Biochemist: The target is a bacterial nuclear transport factor 2 family protein.

Target sequence: MQDAIAELEERLRQAMLASDVAALDELIADDLVFTLPTGALANKQMDLDAHRSGSEKLTAVKFLERQVQIYDKVAIVTVKTELAGTYEGENLTGTYRYTRVWAQPQGRWQIVAGHVSRVL

Starting minibinder: EPLSLDVEEFLRQNGDFSFDSSAADSARRILRALREIGASPEDIRAVWKHFVEEYRARGGSEEDVREVREAFAQAFVFI

The two are predicted to dock like this:
């Protein structure tokens, strides 16, 4: 169970780095609720569009301090992440911490919620 | 149909163009105000574009403008 989530998290990391929209579409639930660093809410379409359009381009994604906690059919991941890249051509490079919630709304593990904050 | 944010009025009320504050502090002030009104990502992007343009037009240095741009870009980190 923890190994399955760890493998999915690695799949997510590679998809983020490659802007692999097909993989992201598989990994993200259709009803995703994601909290941006501003506190604003984003959905699956916004995330996919950022990669599809190239408005978010990542050149490095490094997971540190990843922890996975399993609660029945729900997994909670926390991970410190070093990102390098741009958003709308501007530098977003920095250290962040994600919380991602994985569940199985369609009978397979997908991200249903998440939040990211900047780590100074 | 959701009401559109009046970007120019928002910036008139919340923007700091005095240059007494650092560029990063001015950007964070705008981001905080956007959070307080529950602004959508689309509204935040619209404010971002107009704030950068106005900040430069009012004499913001190239370094200051870069700081503002980076502060907003770091606010749009996704999943």
């Amino acid at each position: 169970m923890q190994d399955a989530i760890a493998e999915l998290e690695e799949r997510l990391r590679q998809a983020m780095l490659a802007s692999d929209v097909a993989a992201l579409d598989e990994l993200i639930a259709d009803d995703l609720v994601f909290t941006l660093p501003t506190g604003a809410l984003a959905n699956k379409q916004m995330d996919l569009d950022a990669h599809r359009s190239g408005s978010e381009k990542l050149t490095a994604v490094k997971f540190l301090e990843r922890q996975v906690q399993i609660y029945d059919k729900v997994a909670i991941v926390t991970v410190k992440t070093e990102l390098a890249g741009t958003y709308e051509g501007e530098n977003l490079t920095g250290t962040y911490r994600y919380t991602r919630v994985w569940a199985q709304p369609q009978g397979r593990w997908q991200i249903v919620a998440g939040h990211v904050s900047r780590v100074l | 149909e959701p009401l559109s944010l009046d970007v120019e009025e928002f910036l008139r009320q919340n923007g700091d163009f005095s240059f007494d504050s650092s560029a990063a502090d001015s950007a964070r002030r705008i981001l905080r105000a956007l959070r307080e009104i529950g602004a959508s990502p689309e509204d935040i992007r619209a404010v971002w574009k107009h704030f950068v343009e106005e900040y430069r037009a009012r004499g913001g240095s190239e370094e200051d403008v870069r700081e503002v741009r980076e502060a907003f870009a770091q606010a749009f980190v996704f999943i």

Structural biologist: All the structures and outcomes here are computed, with nothing measured at the bench.

Biochemist: The first trial changes binder Arg45 to Met and Phe78 to Trp. What happens?

Structural biologist: Arg45 hydrogen-bonds to target Tyr87, and Phe78 lies among target residues including Leu36, Met46 and Ala50. The ranking hardly moves, so the start remains the working design. Met45 loses the hydrogen bond but touches target Glu88, while Trp78 also reaches target Glu56. Gains and losses may cancel.

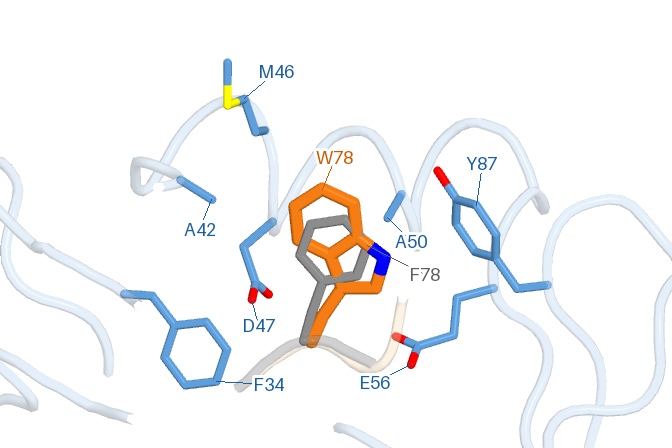
Binder Phe78 to Trp near target Met46, Ala50 and Glu56, with the old side chain gray, the new one orange and target residues blue. These views use one predicted model apiece and draw its polar contacts as dashes; the description keeps to bonds found in a majority of the models.

Biochemist: What about Arg69 to Tyr, Glu70 to Arg and Ala73 to Leu, in the binder's fourth helix?

Structural biologist: Arg69 forms a salt bridge with target Glu90, Glu70 touches target Asn91, and Ala73 sits against target Glu90 and Leu92. This ranks worse. The binder cannot be placed reliably, so lost charge pairing and crowding at position 73 are only possible explanations.

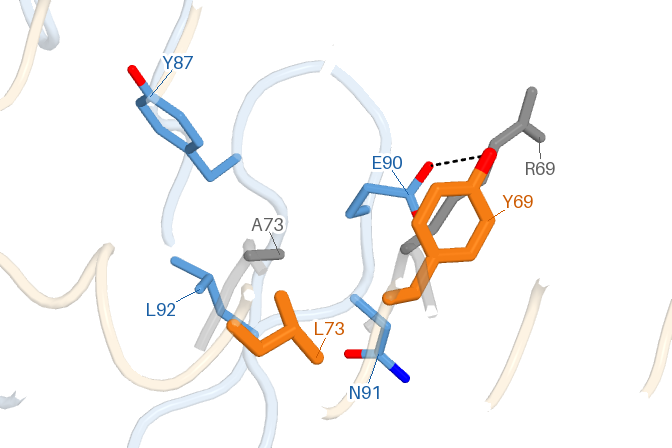
Binder Ala73 to Leu and Arg69 to Tyr, with target Glu90, Asn91 and Leu92.

Biochemist: And binder Ala73 to Phe, Val77 to Met and Phe78 to Trp?

Structural biologist: Beside the Ala73 and Phe78 contacts, Val77 rests on target Tyr96 and Val116. The predicted effect is negative, and no dependable bound structure emerges. Since Trp78 is tolerated in the first trial, I suspect the added bulk at 73 or 77.

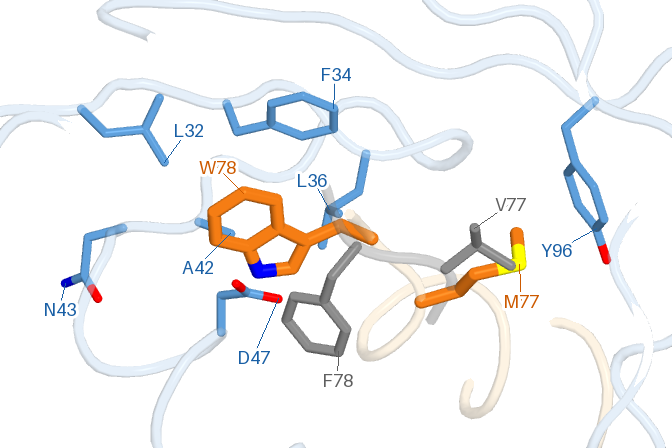
Binder Phe78 to Trp and Val77 to Met, with target Leu36, Asp47 and Tyr96.

Biochemist: How do binder Arg69 to Gln and Phe78 to Met fare?

Structural biologist: These replace the partner of target Glu90 and the ring beside target Leu36 and Met46. Predicted affinity increases greatly, and this becomes the working design. Gln69 hydrogen-bonds to Glu90, and Met78 keeps the backbone hydrogen bond to target Tyr98. Binder Phe76 now reaches target Met46, and binder Val77 reaches target Leu83 and Leu92. Flexible methionine may let its neighbors settle, though the two mutations' contributions cannot be separated.

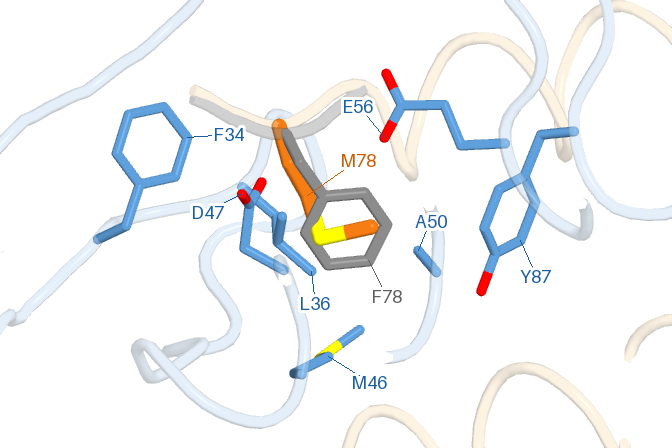
Binder Phe78 to Met, with target Leu36, Met46 and Asp47.

Biochemist: What do Ile44 to Val and Arg45 to Gln do in the binder's third helix?

Structural biologist: Ile44 leans on target Thr38, and Arg45 hydrogen-bonds to target Tyr87. The pair ranks worse than the working design. Both shorter side chains only graze those partners, and binder Phe76 loses target Leu36, suggesting that this helix needs reach.

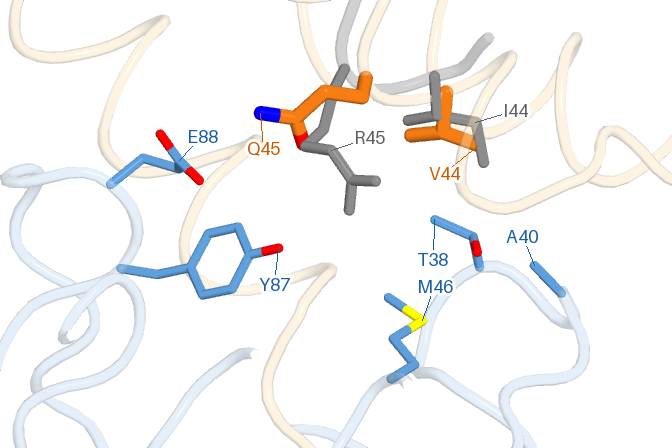
Binder Arg45 to Gln and Ile44 to Val, with target Thr38, Tyr87 and Glu88.

Biochemist: Suppose the binder takes Asn14 to Tyr, Gln69 to Arg and Met78 to Phe?

Structural biologist: Asn14, in the first helix, has no lasting target contact; Gln69 bonds to target Glu90, and Met78 touches target Leu36, Met46 and Asp47. Predicted affinity decreases sharply. Tyr14 finds no steady partner either. The salt bridge returns, but binder Phe76 loses target Met46 and binder Val77 loses target Leu83, so the two reversions probably explain the drop.

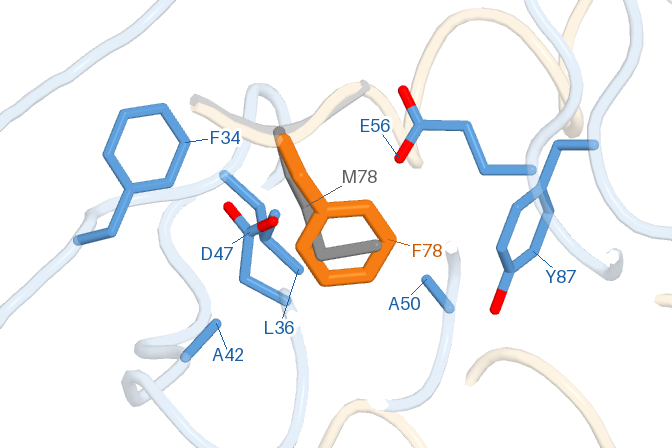
Binder Met78 to Phe, with target Leu36, Ala42 and Ala50.

Biochemist: What comes of binder Arg28 to Glu, Glu70 to Ser and Gln74 to Arg?

Structural biologist: Arg28, in the second helix, sits near another positive charge, target Arg118. Glu70 hydrogen-bonds to target Asn91, and Gln74 to target Arg118 and the Thr93 backbone. This ranks better, and all three carry forward. Glu28 forms a salt bridge with Arg118, Ser70 bonds to the Asn91 backbone, and Arg74 to target Tyr96. Turning repulsion into attraction plausibly helps, although that mutation is not isolated.

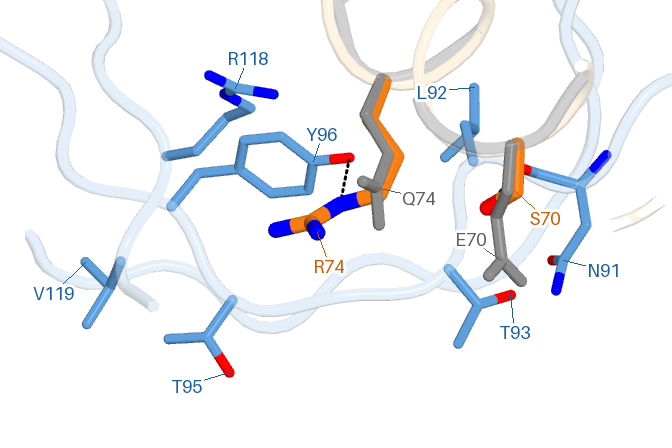
Binder Gln74 to Arg and Glu70 to Ser, with target Asn91, Tyr96 and Arg118.

Biochemist: How about binder Phe19 to Thr, Phe51 to Met and Phe76 to Met?

Structural biologist: Only Phe76 steadily touches the target, at Leu36, Met46 and Tyr87. The predicted effect is negative. Met76 keeps Leu36 and Tyr87, but binder Val77 loses target Leu83 and Val116. Positions 19, in a loop, and 51, in the third helix, stay off the interface. Their rings might support the binder's own fold, so Met76 need not be responsible.

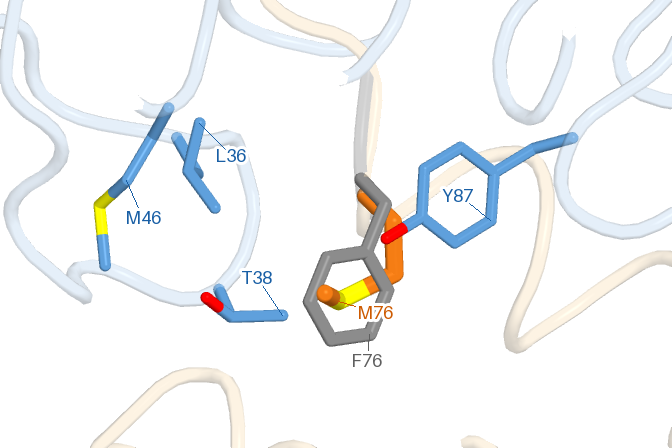
Binder Phe76 to Met, with target Leu36, Met46 and Tyr87.

Biochemist: And binder Glu28 to Phe, Gln69 to Glu and Ile79 to Trp?

Structural biologist: Glu28 pairs with target Arg118 and Gln69 with target Glu90, while the terminal Ile79 nestles among target Ile28, Leu32, Phe34 and Ile111. The trial ranks far worse, with no trustworthy placement of the binder. Chemistry suggests a lost salt bridge, repulsion from Glu90, or a ring too large for that hydrophobic pocket.

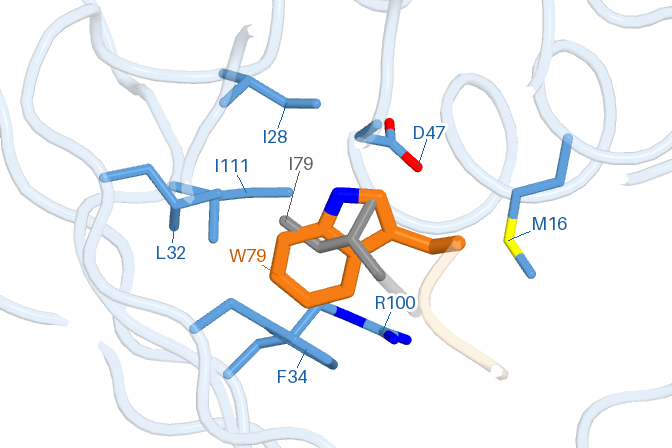
Binder Ile79 to Trp, with target Ile28, Leu32, Phe34 and Ile111.

Biochemist: What follows from binder Arg74 to Asn and Phe76 to Leu?

Structural biologist: Arg74 lies along target Leu92, Tyr96 and Arg118, and Phe76 spans target Leu36, Met46 and Tyr87. There is a large decrease in predicted affinity. Asn74 keeps its partners, but Leu76 retains only Tyr87, and binder Glu28 loses its salt bridge. Branched leucine may lack the reach to Leu36 that phenylalanine and methionine share, though Asn74 could also contribute.

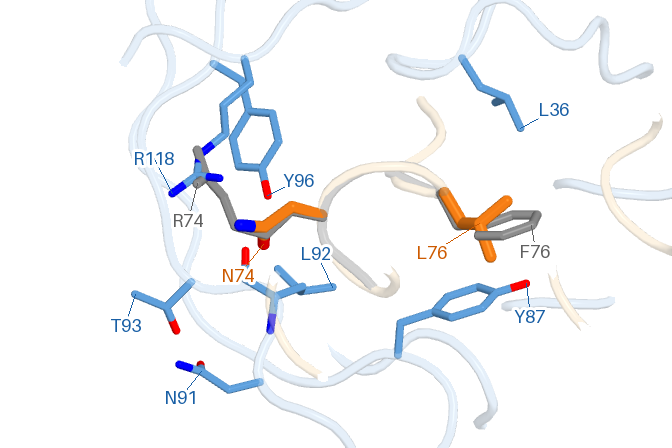
Binder Arg74 to Asn and Phe76 to Leu, with target Leu36, Tyr87 and Tyr96.

Biochemist: Take binder Arg35 to Val, Ala73 to Lys and Ala75 to Ser. What changes?

Structural biologist: Arg35, in the second helix, hydrogen-bonds to the backbone of target Pro37. Ala73 meets target Glu90 and Leu92, and Ala75 bonds backbone to backbone with target Thr38. The predicted effect is strongly negative. The complex is too uncertain to read contacts from, but the alanines may sit where space is scarce.

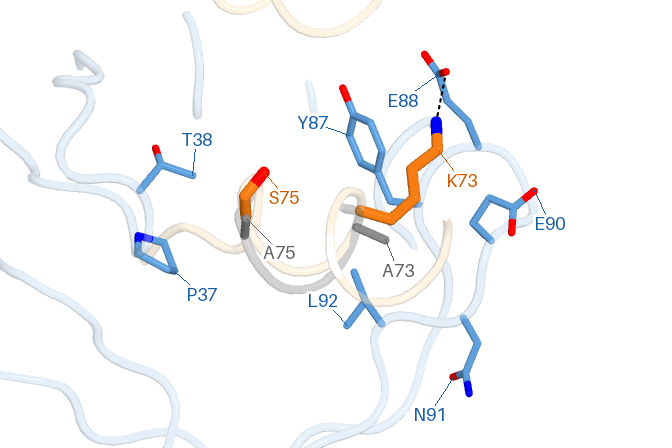
Binder Ala73 to Lys and Ala75 to Ser, with target Thr38, Glu90 and Leu92.

Biochemist: What about binder Ala73 to Leu with Val77 to Ile?

Structural biologist: Both touch target Leu92, and Val77 also meets target Leu83, Tyr96 and Val116. This ranks far worse, again without a reliable binding arrangement. Every trial so far with a bulky residue at 73 behaves this way, which suggests crowding, although each includes other mutations.

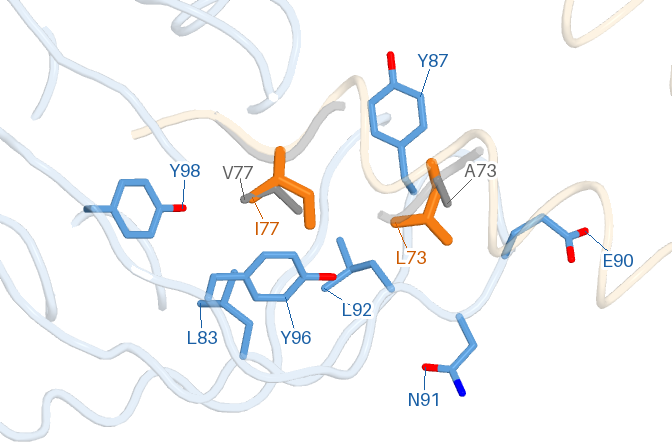
Binder Val77 to Ile and Ala73 to Leu, with target Leu83, Leu92 and Tyr96.

Biochemist: How does the binder respond to Pro41 to Ile, Arg45 to Lys and Phe76 to Met?

Structural biologist: Pro41, in the third helix, touches target Ala40 and Met46; Arg45 and Phe76 both meet target Tyr87. Predicted affinity increases, giving a new working design. Ile41 rests on target Leu36 and Ala42, Lys45 keeps the Tyr87 hydrogen bond and adds a salt bridge to target Glu88, and Met76 spans Leu36 and Tyr87. The contacts at 41 and 45 may drive the gain, but the credit belongs to the set.

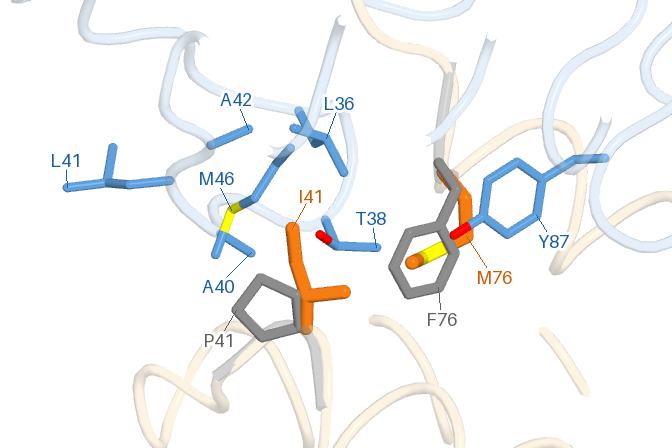
Binder Phe76 to Met and Pro41 to Ile, with target Leu36, Ala42 and Tyr87.

Biochemist: And binder Ile41 to Trp, Gln69 to Tyr and Arg74 to Leu?

Structural biologist: Ile41 covers target Leu36 and Ala42, and Gln69 bonds to target Glu90. Arg74 bonds to the target's Tyr96 and its backbone at Thr95 and Val119. Predicted affinity decreases steeply, and the binder's position becomes uncertain. Leucine's side chain cannot make those hydrogen bonds, and the new rings may fit poorly.

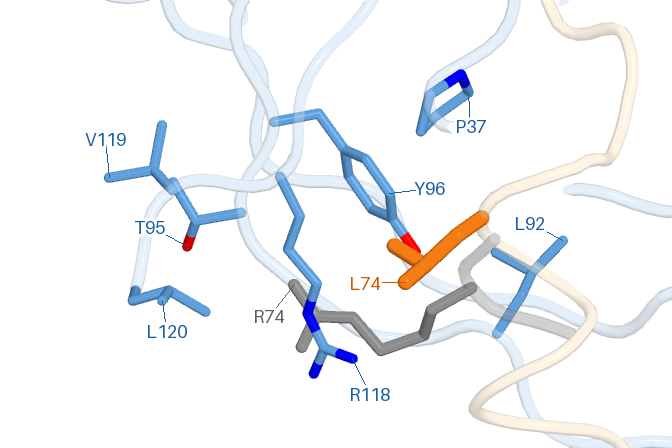
Binder Arg74 to Leu, with target Thr95, Tyr96 and Val119.

Biochemist: What happens with binder Trp48 to His and Met78 to Gln?

Structural biologist: Trp48, in the third helix, lies against target Tyr87 and Glu90, and Met78 against target Leu36 and Asp47. The result ranks far worse. His48 makes no lasting contact, binder Lys45 loses its packing against Tyr87, and Gln78 keeps its backbone bonds but loses Asp47. Both replacements are more polar, so reduced hydrophobic packing is a likely cause.

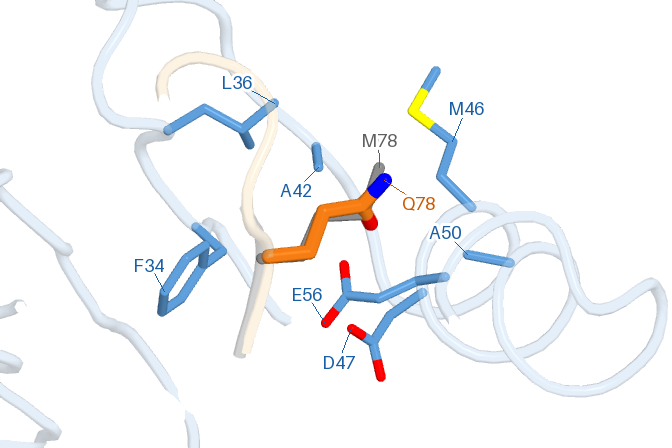
Binder Met78 to Gln, with target Leu36, Asp47 and Glu56.

Biochemist: What about binder Arg35 to Asp, Ala73 to Ser and Ile79 to Leu?

Structural biologist: Arg35 now touches target Thr38, Ala73 meets target Glu90 and Leu92, and Ile79 occupies the pocket by target Phe34. Predicted affinity is about unchanged, so the working design stays. Asp35 only brushes the target, Ser73 hydrogen-bonds to the target backbone at Tyr87, Glu90 and Asn91, and Leu79 keeps most pocket contacts. Binder Lys45 loses Tyr87, perhaps offsetting the new bonds.

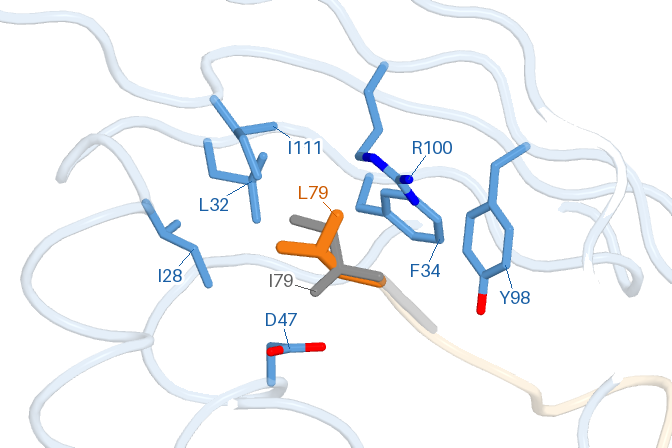
Binder Ile79 to Leu, with target Phe34, Arg100 and Ile111.

Biochemist: Which design ranks best overall?

Structural biologist: The one combining binder Arg28 to Glu, Pro41 to Ile, Arg45 to Lys, Arg69 to Gln, Glu70 to Ser, Gln74 to Arg, Phe76 to Met and Phe78 to Met. It ranks far better than the start, and its interface is predicted with confidence.

Final sequence: EPLSLDVEEFLRQNGDFSFDSSAADSAERILRALREIGASIEDIKAVWKHFVEEYRARGGSEEDVREVQSAFARAMVMI

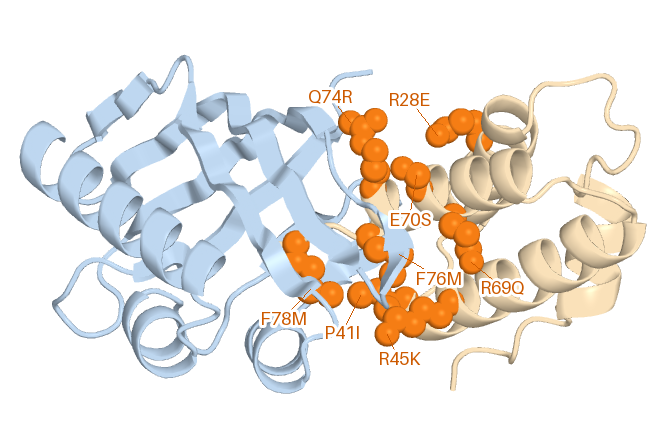
The whole final complex, with the target pale blue, the binder pale orange and side chains that differ from the start as orange spheres.

Biochemist: So what does this target want from a binder?

Structural biologist: The predictions favor a hydrophobic binder tail: Met or Phe at 76 spanning target Leu36 and Tyr87, Val at 77, flexible Met at 78, and Ile or Leu at 79 beside target Phe34. The binder's third helix supports this with Ile41, Ile44 and Trp48.

Around that patch, they favor matched polar partners: binder Glu28 with target Arg118, Lys45 with target Tyr87 and Glu88, Gln69 with target Glu90, Ser70 with target Asn91, and Arg74 with target Tyr96. Binder position 73 does best small, as Ala or Ser.

Because the mutations come in groups, each preference is an inference. With that limit, the predictions favor a binder that avoids bulk at 73, Tyr at 69, Trp at 41 or 79, Leu at 76, shorter side chains at 44 and 45, and more polar replacements at 48 and 78.